An acidic protein surface poses a particular problem for an antibody. Carboxylates are comfortable in water and costly to bury unless they receive charged or hydrogen-bonding partners, whereas nonpolar groups beside them are best shielded from water. Both kinds of chemistry lay close together near the N-terminus of the target in this case, immunity protein 51 of a polymorphic toxin system from Mycobacteriaceae.

The target sequence, possibly a single domain of the protein, was: MDPFFLDDEDPASVALLLSTGDLTVDAAVEAHGHTPNGDFWTGVAEYLISNYRPDLSDVFEFDPEAGTFAAYGNRDQLLALADLMRPAVTDSDAIGALISTATAAGHEFDD

The starting binder was an antibody Fv: VH: EVQLQQSGAELVKPGASVKLSCTASGFDITEDGIHWVKQRPEQGLEWIGRILPAVDITKYDPKFQGKATITADTSSNTAYLQLSSLTSEDTAVYYCARGKYFLYWGQGTTLTVSS VL: DIVLTQSQKFMSTSVGDRVSVTCKASQNLEDYFAWYQQKPGQSPKALIYSASNRASGVPDRFTGSGSGTDFTLTISNVQSEDLAEYFCQQALTLPRTFGGGTKLEIK

Structure prediction before any mutation:
């Protein structure tokens, strides 16, 4: 699951979690004019879902905080979301390209 | 072998604070949740809260909000339970446990709050 | 909070007997349910998780059954070392909650 953590101790409230603010990609996020907080990564999730996995639209509840990305939903769908997001969370070039492409498409990050 | 080793018995005065420890061996505490449970004869087993050390997120039973603080130190593979403003109601055995099904329990720490 | 009720606080049995400890949940748990054994002076020990799976090292005379709201721990061929208190627990949500316990005495 790196860098994500799946909290499935409450099966009625399974969560995909990411501790934000100390990721290696943070510098790239800041260089592109964004704050790498929970709201930013929620925006990344929403962009990736709409563009690559529209079958995952409206299946998650997002509850970001300044230091945490959090998504709630079905376990298997959360694992799919983690796989979808992992390149952006771990590769500075990938997140930089994503921000550029998403911005050009009119996507707004709420960071 | 997976083990949870808890700190020794504590005798403390009302109004004080205490910090109990739970050290894991045989696994890294970032692999799972670490839970704390209080046991008194009349009240049975009561869940206090849980920490997810990998992401430093805690949840508490509302009854223990403001009483209990759960932390973890991943470098020492240790979880902690701090109890504040101690009263006789805090006299109990305190356990740590691993995972959602508590397959591994610490041996317990007896806390006695007495003047 | 999910309430777990163990209606029998005390049970008495003999070596070789079969005994059943019951637990009722205030809402549907599916199989998010566990049983623990606590011998005098010891910490709790996991017996059953996911309603019916034995924890490592637990003898096969311990069987968990049920789902939803009604759960049973059955001990066949009771042994003297089974003198303990038995607790149920729901694992569906936080806060975790426990039954009040059933003390098993061996005649």
């Amino acid at each position: 699951m790196d860098p994500f953590f799946l909290d499935d101790e409450d099966p009625a409230s399974v969560a995909l979690l990411l501790s934000t603010g100390d990721l290696t990609v943070d510098a790239a996020v800041e260089a592109h004019g964004h704050t790498p907080n929970g709201d930013f990564w929620t925006g990344v999730a929403e962009y990736l879902i709409s563009n690559y996995r529209p079958d995952l639209s409206d299946v998650f509840e997002f509850d970001p905080e300044a230091g945490t990305f959090a998504a709630y939903g079905n376990r298997d769908q959360l694992l799919a979301l983690a796989d979808l997001m992992r390149p952006a969370v771990t590769d500075s070039d990938a997140i930089g390209a994503l921000i550029s492409t998403a911005t050009a498409a009119g996507h707004e990050f709420d960071d | 072998e997976v083990q949870l080793q808890q700190s020794g018995a504590e005798l403390v005065k009302p109004g004080a604070s205490v910090k109990l420890s739970c050290t894991a061996s045989g696994f890294d505490i970032t692999e799972d949740g670490i839970h704390w449970v209080k046991q008194r004869p009349e009240q049975g087993l009561e869940w206090i809260g849980r920490i997810l050390p990998a992401v430093d997120i805690t949840k508490y039973d509302p009854k223990f909000q403001g009483k209990a603080t759960i932390t973890a130190d991943t470098s020492s593979n240790t979880a902690y339970l701090q109890l504040s403003s101690l009263t006789s109601e805090d006299t109990a055995v305190y356990y740590c446990a691993r995972g959602k099904y508590f397959l591994y329990w610490g041996q317990g720490t007896t806390l006695t709050v007495s003047s | 909070d999910i309430v777990l009720t163990q209606s029998q606080k005390f049970m008495s049995t003999s070596v070789g007997d079969r005994v059943s400890v019951t637990c009722k949940a205030s809402q549907n748990l599916e199989d998010y349910f566990a049983w623990y054994q606590q011998k005098p002076g010891q910490s709790p020990k996991a017996l059953i998780y996911s309603a019916s799976n034995r924890a490592s090292g637990v003898p096969d005379r311990f069987t968990g059954s049920g789902s939803g709201t009604d759960f049973t721990l059955t001990i066949s061929n009771v042994q003297s070392e089974d003198l303990a208190e038995y607790f149920c627990q729901q694992a569906l949500t936080l806060p975790r909650t426990f039954g009040g316990g059933t003390k098993l005495e061996i005649k």

Every structure and effect described here was computed by modelling, and none was measured. Residues were numbered sequentially along each chain rather than by an antibody scheme; those marked VH or VL belong to the binder. Each variant was made from, and compared with, the best design up to that point, called the parent.

## Variant 1: VL position 32

Aspartate in place of VL Tyr32, in CDR-L1, was predicted to weaken binding. Neither the starting design nor the variant could be placed reliably on the target, so contacts offered no explanation. The replacement exchanged an aromatic ring for a negative charge, which may have been unwelcome near an acidic protein. The starting design remained the parent.

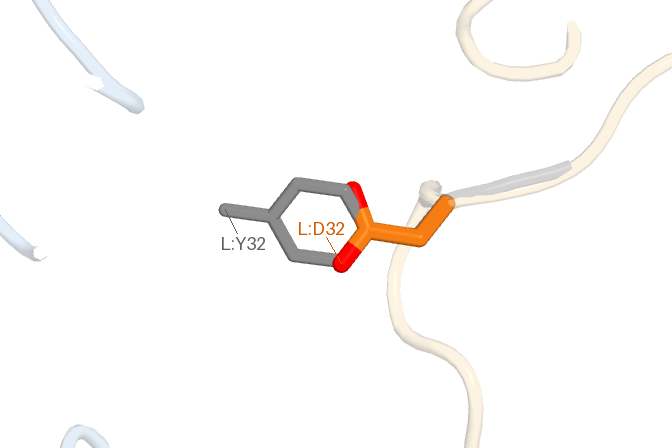
Aspartate (orange) in place of VL Tyr32 (gray), with the old binder laid onto the new pose and no target residue, blue in these close-ups, near enough to be drawn. Throughout, dashed lines are the polar contacts of just the one model drawn; the text goes by what most predictions agree on, which may be fewer bonds.

## Variant 2: VH position 33

With proline in place of VH Gly33, in CDR-H1, the modelled interaction got stronger. The complex now had a well-defined arrangement, in which the proline lay against target Glu9. Glycine has no side chain and leaves a backbone flexible, while proline restrains it and supplies a small nonpolar surface. Either property may have helped the loop meet the glutamate. This variant became the parent.

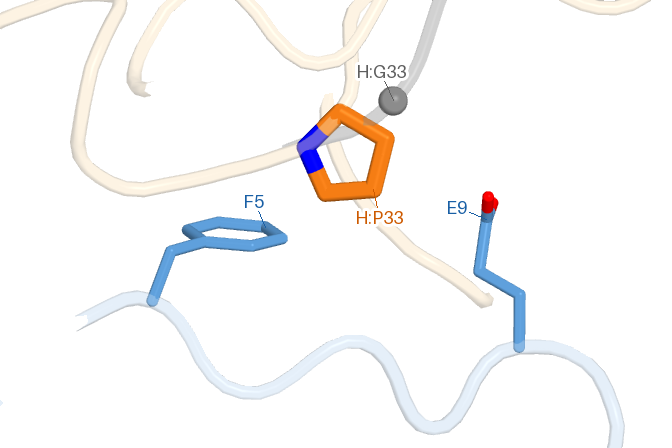
Proline in place of VH Gly33, with target Phe5 and Glu9.

## Variant 3: VH positions 33 and 52

Isoleucine in place of VH Pro33, together with phenylalanine in place of VH Leu52, was predicted to weaken binding greatly. In the parent, the proline had met target Glu9, and the leucine, in CDR-H2, had rested on target Phe5 and Asp7. The variant's placement was uncertain. Added bulk or the loss of proline's restraint could have disturbed the fit, but the two effects could not be separated. Neither replacement was kept.

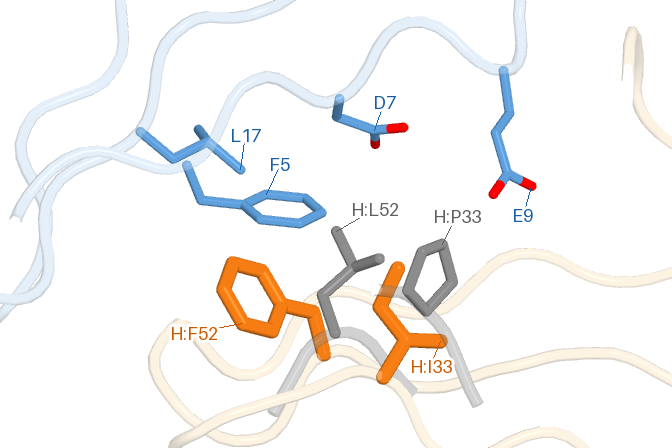
Isoleucine in place of VH Pro33 and phenylalanine in place of VH Leu52, with target Phe5, Asp7, Glu9 and Leu17.

## Variant 4: VH positions 31 and 35

A variant with leucine in place of VH Glu31 and asparagine in place of VH His35 was predicted to bind more weakly. Of these CDR-H1 residues, the glutamate had only grazed target Phe5, while the histidine had formed a hydrogen bond to target Glu9. No dependable arrangement emerged for the variant. The shorter asparagine might have failed to reach the glutamate, although the leucine could also have contributed. The parent was retained.

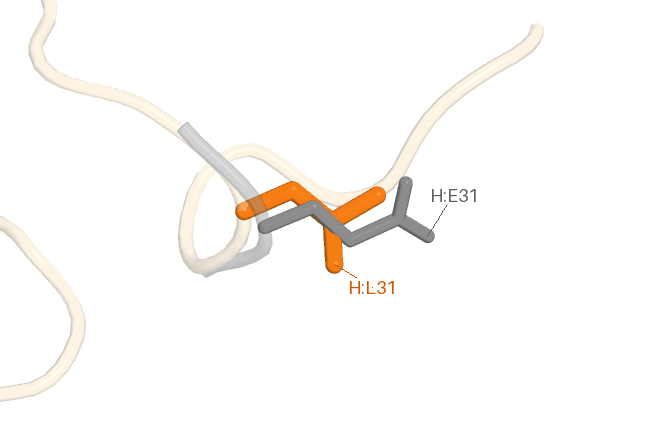
Leucine in place of VH Glu31, with no target residue close enough to be drawn.

## Variant 5: VH position 55 and VL position 96

Leucine in place of VH Val55 and lysine in place of VL Arg96 made the modelled interaction much weaker. The valine, in CDR-H2, had lain against target Leu17, Leu18 and Ser19, and the arginine, in CDR-L3, had hydrogen-bonded to the backbone of target Glu9. Lysine preserves the charge but lacks arginine's flat array of hydrogen-bond donors. That was one possible cause, but with paired replacements and no reliable view of the complex it remained conjecture. Both were discarded.

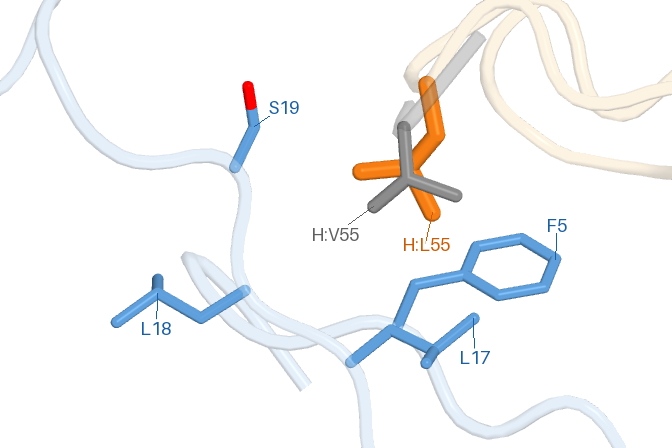
Leucine in place of VH Val55, with target Phe5, Leu17, Leu18 and Ser19.

## Variant 6: VL position 32

Serine in place of VL Tyr32 was predicted to weaken binding sharply. The tyrosine had rested against target Pro11, a pairing in which an aromatic face can cover the proline ring. With serine, the binder's position became uncertain. Since aspartate had also fared poorly here, loss of the large ring was a more economical explanation than charge alone. The tyrosine stayed.

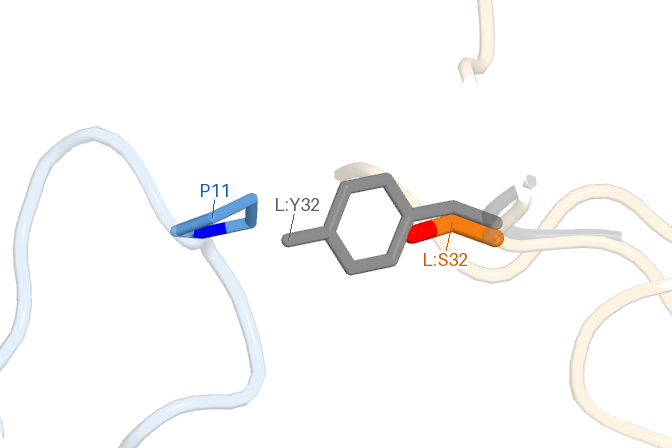
Serine in place of VL Tyr32, with target Pro11 and the variant laid onto the parent's pose.

## Variant 7: VH position 52 and VL position 94

With threonine in place of VH Leu52 and proline in place of VL Leu94, the Fv was predicted to bind more weakly. VH Leu52 had covered target Phe5 and Asp7, whereas VL Leu94, in CDR-L3, had merely brushed target Glu9. The variant had no clearly defined placement. Threonine offered less nonpolar surface, and proline removed a backbone NH and constrained its loop, so either might have been responsible. The parent was unchanged.

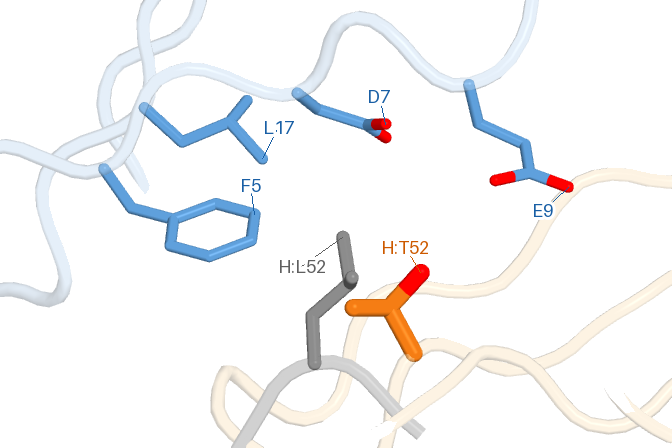
Threonine in place of VH Leu52, with target Phe5, Asp7, Glu9 and Leu17.

## Variant 8: VH position 55

Phenylalanine in place of VH Val55 was predicted to strengthen binding greatly. The ring kept the valine's contacts with target Leu17, Leu18 and Ser19 and reached target Phe5 as well. A broad aromatic side chain probably covered this largely nonpolar strand surface more completely than valine could.

The rest of the interface shifted too. VH Ile57 met target Leu17, VH Lys59 formed a salt bridge with target Asp10, and VL Thr93 touched target Pro11. Meanwhile VH Ala54 left target Phe5, VL Tyr32 left target Pro11, and VH Lys100 lost a hydrogen bond to the backbone of target Asp8. The gain may therefore have reflected a reseating of the whole binder. The variant became the parent.

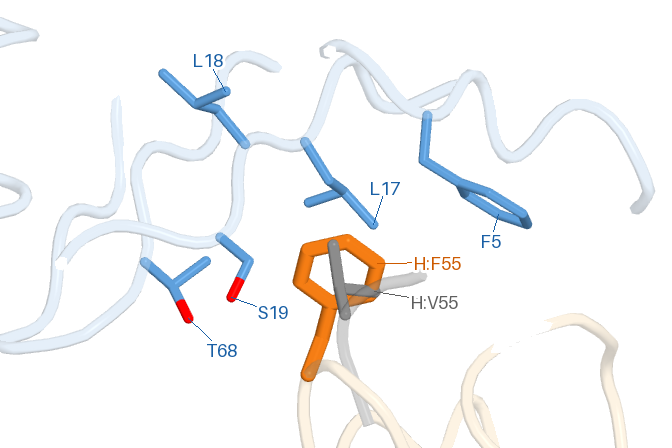
Phenylalanine in place of VH Val55, with target Phe5, Leu17, Leu18, Ser19 and Thr68.

## Variant 9: VH position 54 and VL position 94

The modelled interaction grew stronger with glutamine in place of VH Ala54 and methionine in place of VL Leu94. The longer glutamine, in CDR-H2, settled against target Ser19, which alanine had scarcely reached. Methionine lay against target Glu9 as leucine had in this parent, though without its backbone-to-backbone hydrogen bond.

Elsewhere, VH Phe55 extended to target Thr68, VH Lys100 came against target Glu9, and VL Tyr32 took back target Pro11 from VL Thr93. VL Arg96 lost a salt bridge to target Glu9. Closer packing apparently outweighed the lost polar bonds, but neither replacement could be credited alone. Both were carried forward.

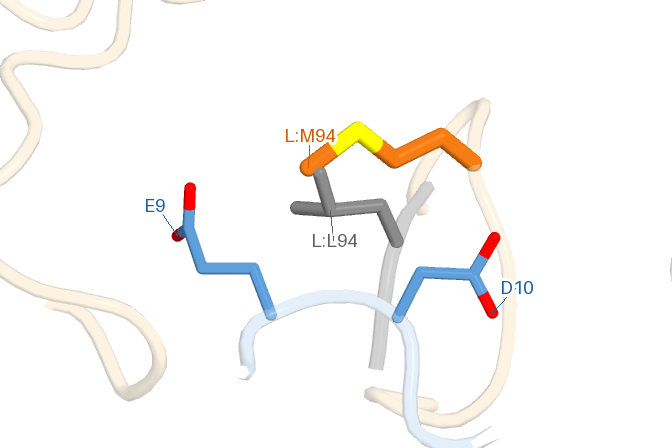
Methionine in place of VL Leu94, with target Glu9 and Asp10.

## Variant 10: VH position 56 and VL position 94

Glycine in place of VH Asp56, combined with phenylalanine in place of VL Met94, gave a variant predicted to bind more tightly. The phenylalanine spanned target Glu9 and Asp10, where methionine had met only Glu9, presumably by covering the uncharged parts of these residues. Neither residue at VH position 56 made lasting contact with the target. Glycine might nevertheless have relaxed CDR-H2 or helped by removing a negative charge. The pair passed into the next parent with their contributions unresolved.

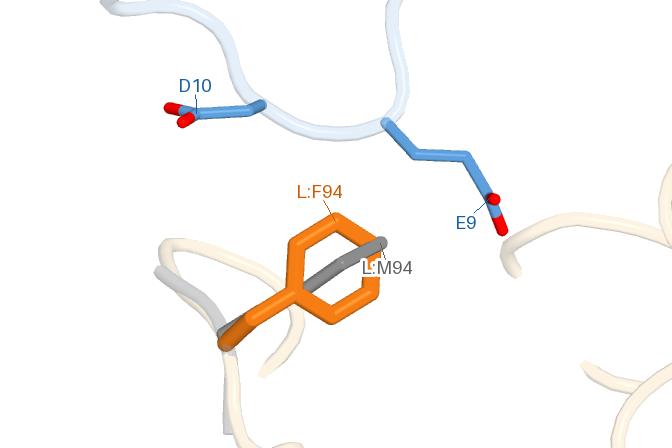
Phenylalanine in place of VL Met94, with target Glu9 and Asp10.

## Variant 11: VH positions 35 and 100

Lysine in place of VH His35 and arginine in place of VH Lys100 left predicted binding essentially unchanged. At position 35, the hydrogen bond to target Glu9 became a salt bridge. In CDR-H3, arginine preserved lysine's salt bridge to target Asp8 and its contact with Glu9, and added a hydrogen bond to the Asp8 backbone. VL Arg96 regained its salt bridge to target Glu9, while VL Tyr32 lost target Pro11. That loss, or the cost of stripping water from charged groups, may have offset the new bonds. The parent was kept.

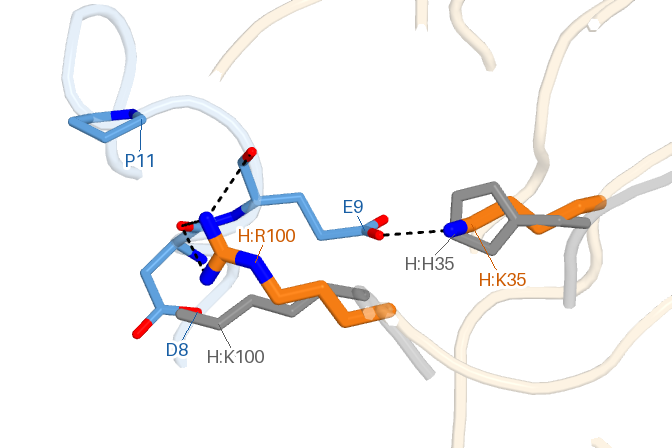
Lysine in place of VH His35 and arginine in place of VH Lys100, with target Asp8, Glu9 and Pro11.

## Variant 12: VH position 100 and VL position 92

Arginine in place of VH Lys100, this time with valine in place of VL Leu92, was predicted to weaken binding. Arginine again kept lysine's contacts and added the backbone hydrogen bond to target Asp8, and the salt bridge from VL Arg96 to target Glu9 returned. Valine, like leucine, only skimmed target Glu9, Asp10 and Pro11 from CDR-L3. These contacts did not account for the decline, and neither replacement was adopted.

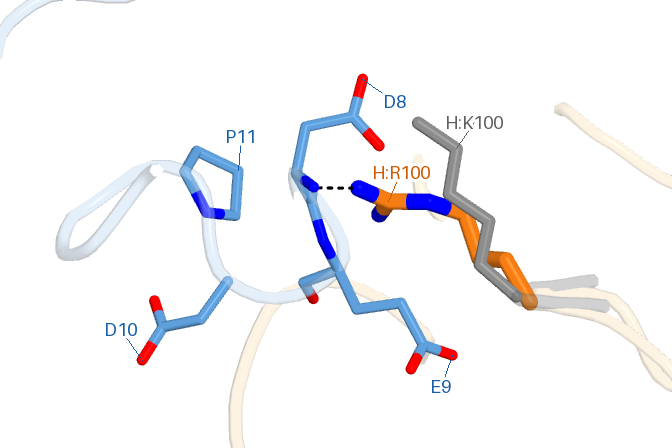
Arginine in place of VH Lys100, with target Asp8, Glu9, Asp10 and Pro11.

## Variant 13: VH position 35

With phenylalanine in place of VH His35, the modelled interaction got weaker. The hydrogen bond to target Glu9 gave way to a glancing contact, although VH Arg50 now lay against that glutamate. Phenylalanine has no side-chain donor, so the carboxylate probably lost a useful partner. This reading agreed with the tolerance of lysine, also a donor, in variant 11. Histidine was retained.

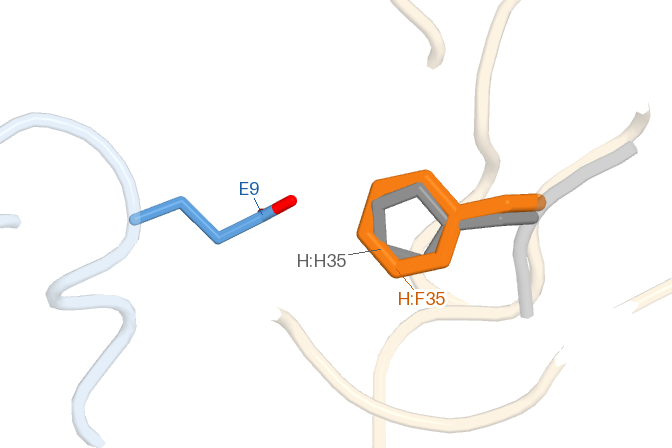
Phenylalanine in place of VH His35, with target Glu9.

## Variant 14: VL position 92

Arginine in place of VL Leu92 made no appreciable difference to predicted binding. Leucine had brushed target Glu9, Asp10 and Pro11, and arginine touched Asp10, Pro11 and Ala12 just as lightly. No salt bridge formed, suggesting that a positive charge at the rim gained little merely by being near acidic residues. The parent stood.

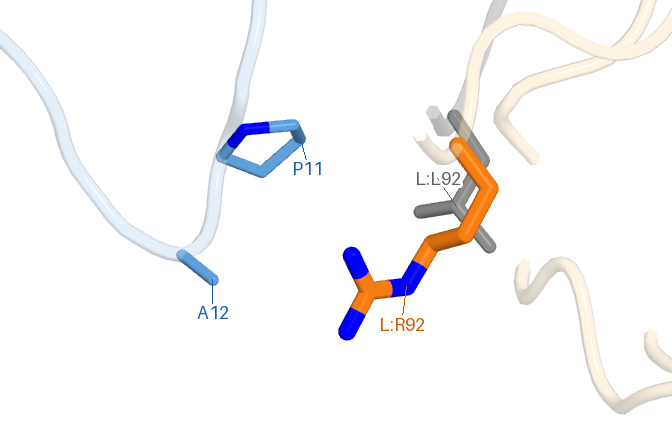
Arginine in place of VL Leu92, with target Pro11 and Ala12.

## Variant 15: VH positions 52 and 55

A variant carrying methionine in place of VH Leu52 and glutamine in place of VH Phe55 was predicted to bind far more weakly. Methionine preserved the contacts with target Phe5 and Asp7. Glutamine still reached target Leu17 and Thr68 but lost Phe5, Leu18 and Ser19. Together with variant 8, this pointed to loss of the aromatic ring as the likelier cause, although methionine was not tested alone. Neither replacement was kept.

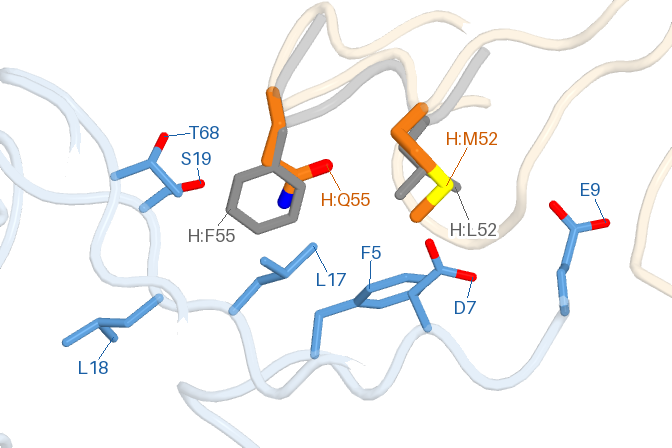
Methionine in place of VH Leu52 and glutamine in place of VH Phe55, with target Phe5, Asp7, Glu9, Leu17, Leu18, Ser19 and Thr68.

## The resulting design

The best design overall was variant 10: VH: EVQLQQSGAELVKPGASVKLSCTASGFDITEDPIHWVKQRPEQGLEWIGRILPQFGITKYDPKFQGKATITADTSSNTAYLQLSSLTSEDTAVYYCARGKYFLYWGQGTTLTVSS VL: DIVLTQSQKFMSTSVGDRVSVTCKASQNLEDYFAWYQQKPGQSPKALIYSASNRASGVPDRFTGSGSGTDFTLTISNVQSEDLAEYFCQQALTFPRTFGGGTKLEIK

It differed from the start by VH Pro33, Gln54, Phe55 and Gly56 and by VL Phe94. It was predicted to bind far more tightly, and its interface was modelled with confidence.

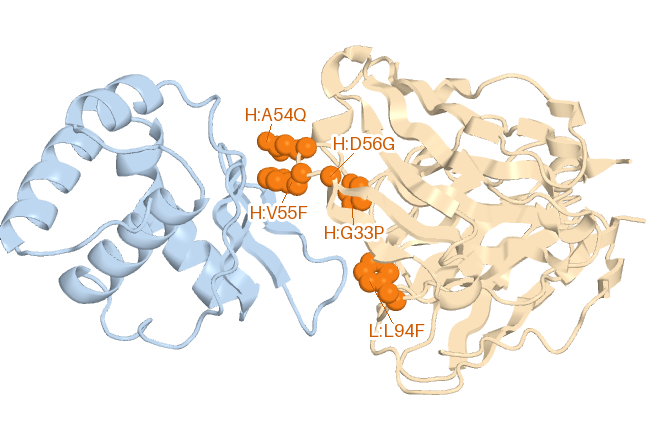
The whole final complex, with the target pale blue, the binder pale orange and the side chains that differ from the start as orange spheres.

On the target's strands, the predictions favored nonpolar cover from CDR-H2. An aromatic ring at VH position 55 spanned target Phe5, Leu17, Leu18, Ser19 and Thr68, flanked by VH Leu52 on Phe5 and Asp7, VH Ile57 on Leu17, and VH Gln54 on Ser19.

Around the acidic stretch, they favored well-placed donors and cations. VH Arg50 paired with target Asp7 and Glu9, VH Lys100 paired with Asp8, and VH His35 and VL Arg96 hydrogen-bonded to Glu9, the latter through the target backbone. Rings completed the fit: VH Pro33 on target Glu9, VL Phe94 on Glu9 and Asp10, and VL Tyr32 on Pro11.

The predictions argued against small polar residues at VL position 32, a ring without a donor at VH position 35, and giving up the aromatic group at VH position 55. Replacements of VH Leu52 also fared poorly, though only in combination with others. Additional positive charge or polar bonds did not by themselves ensure tighter predicted binding.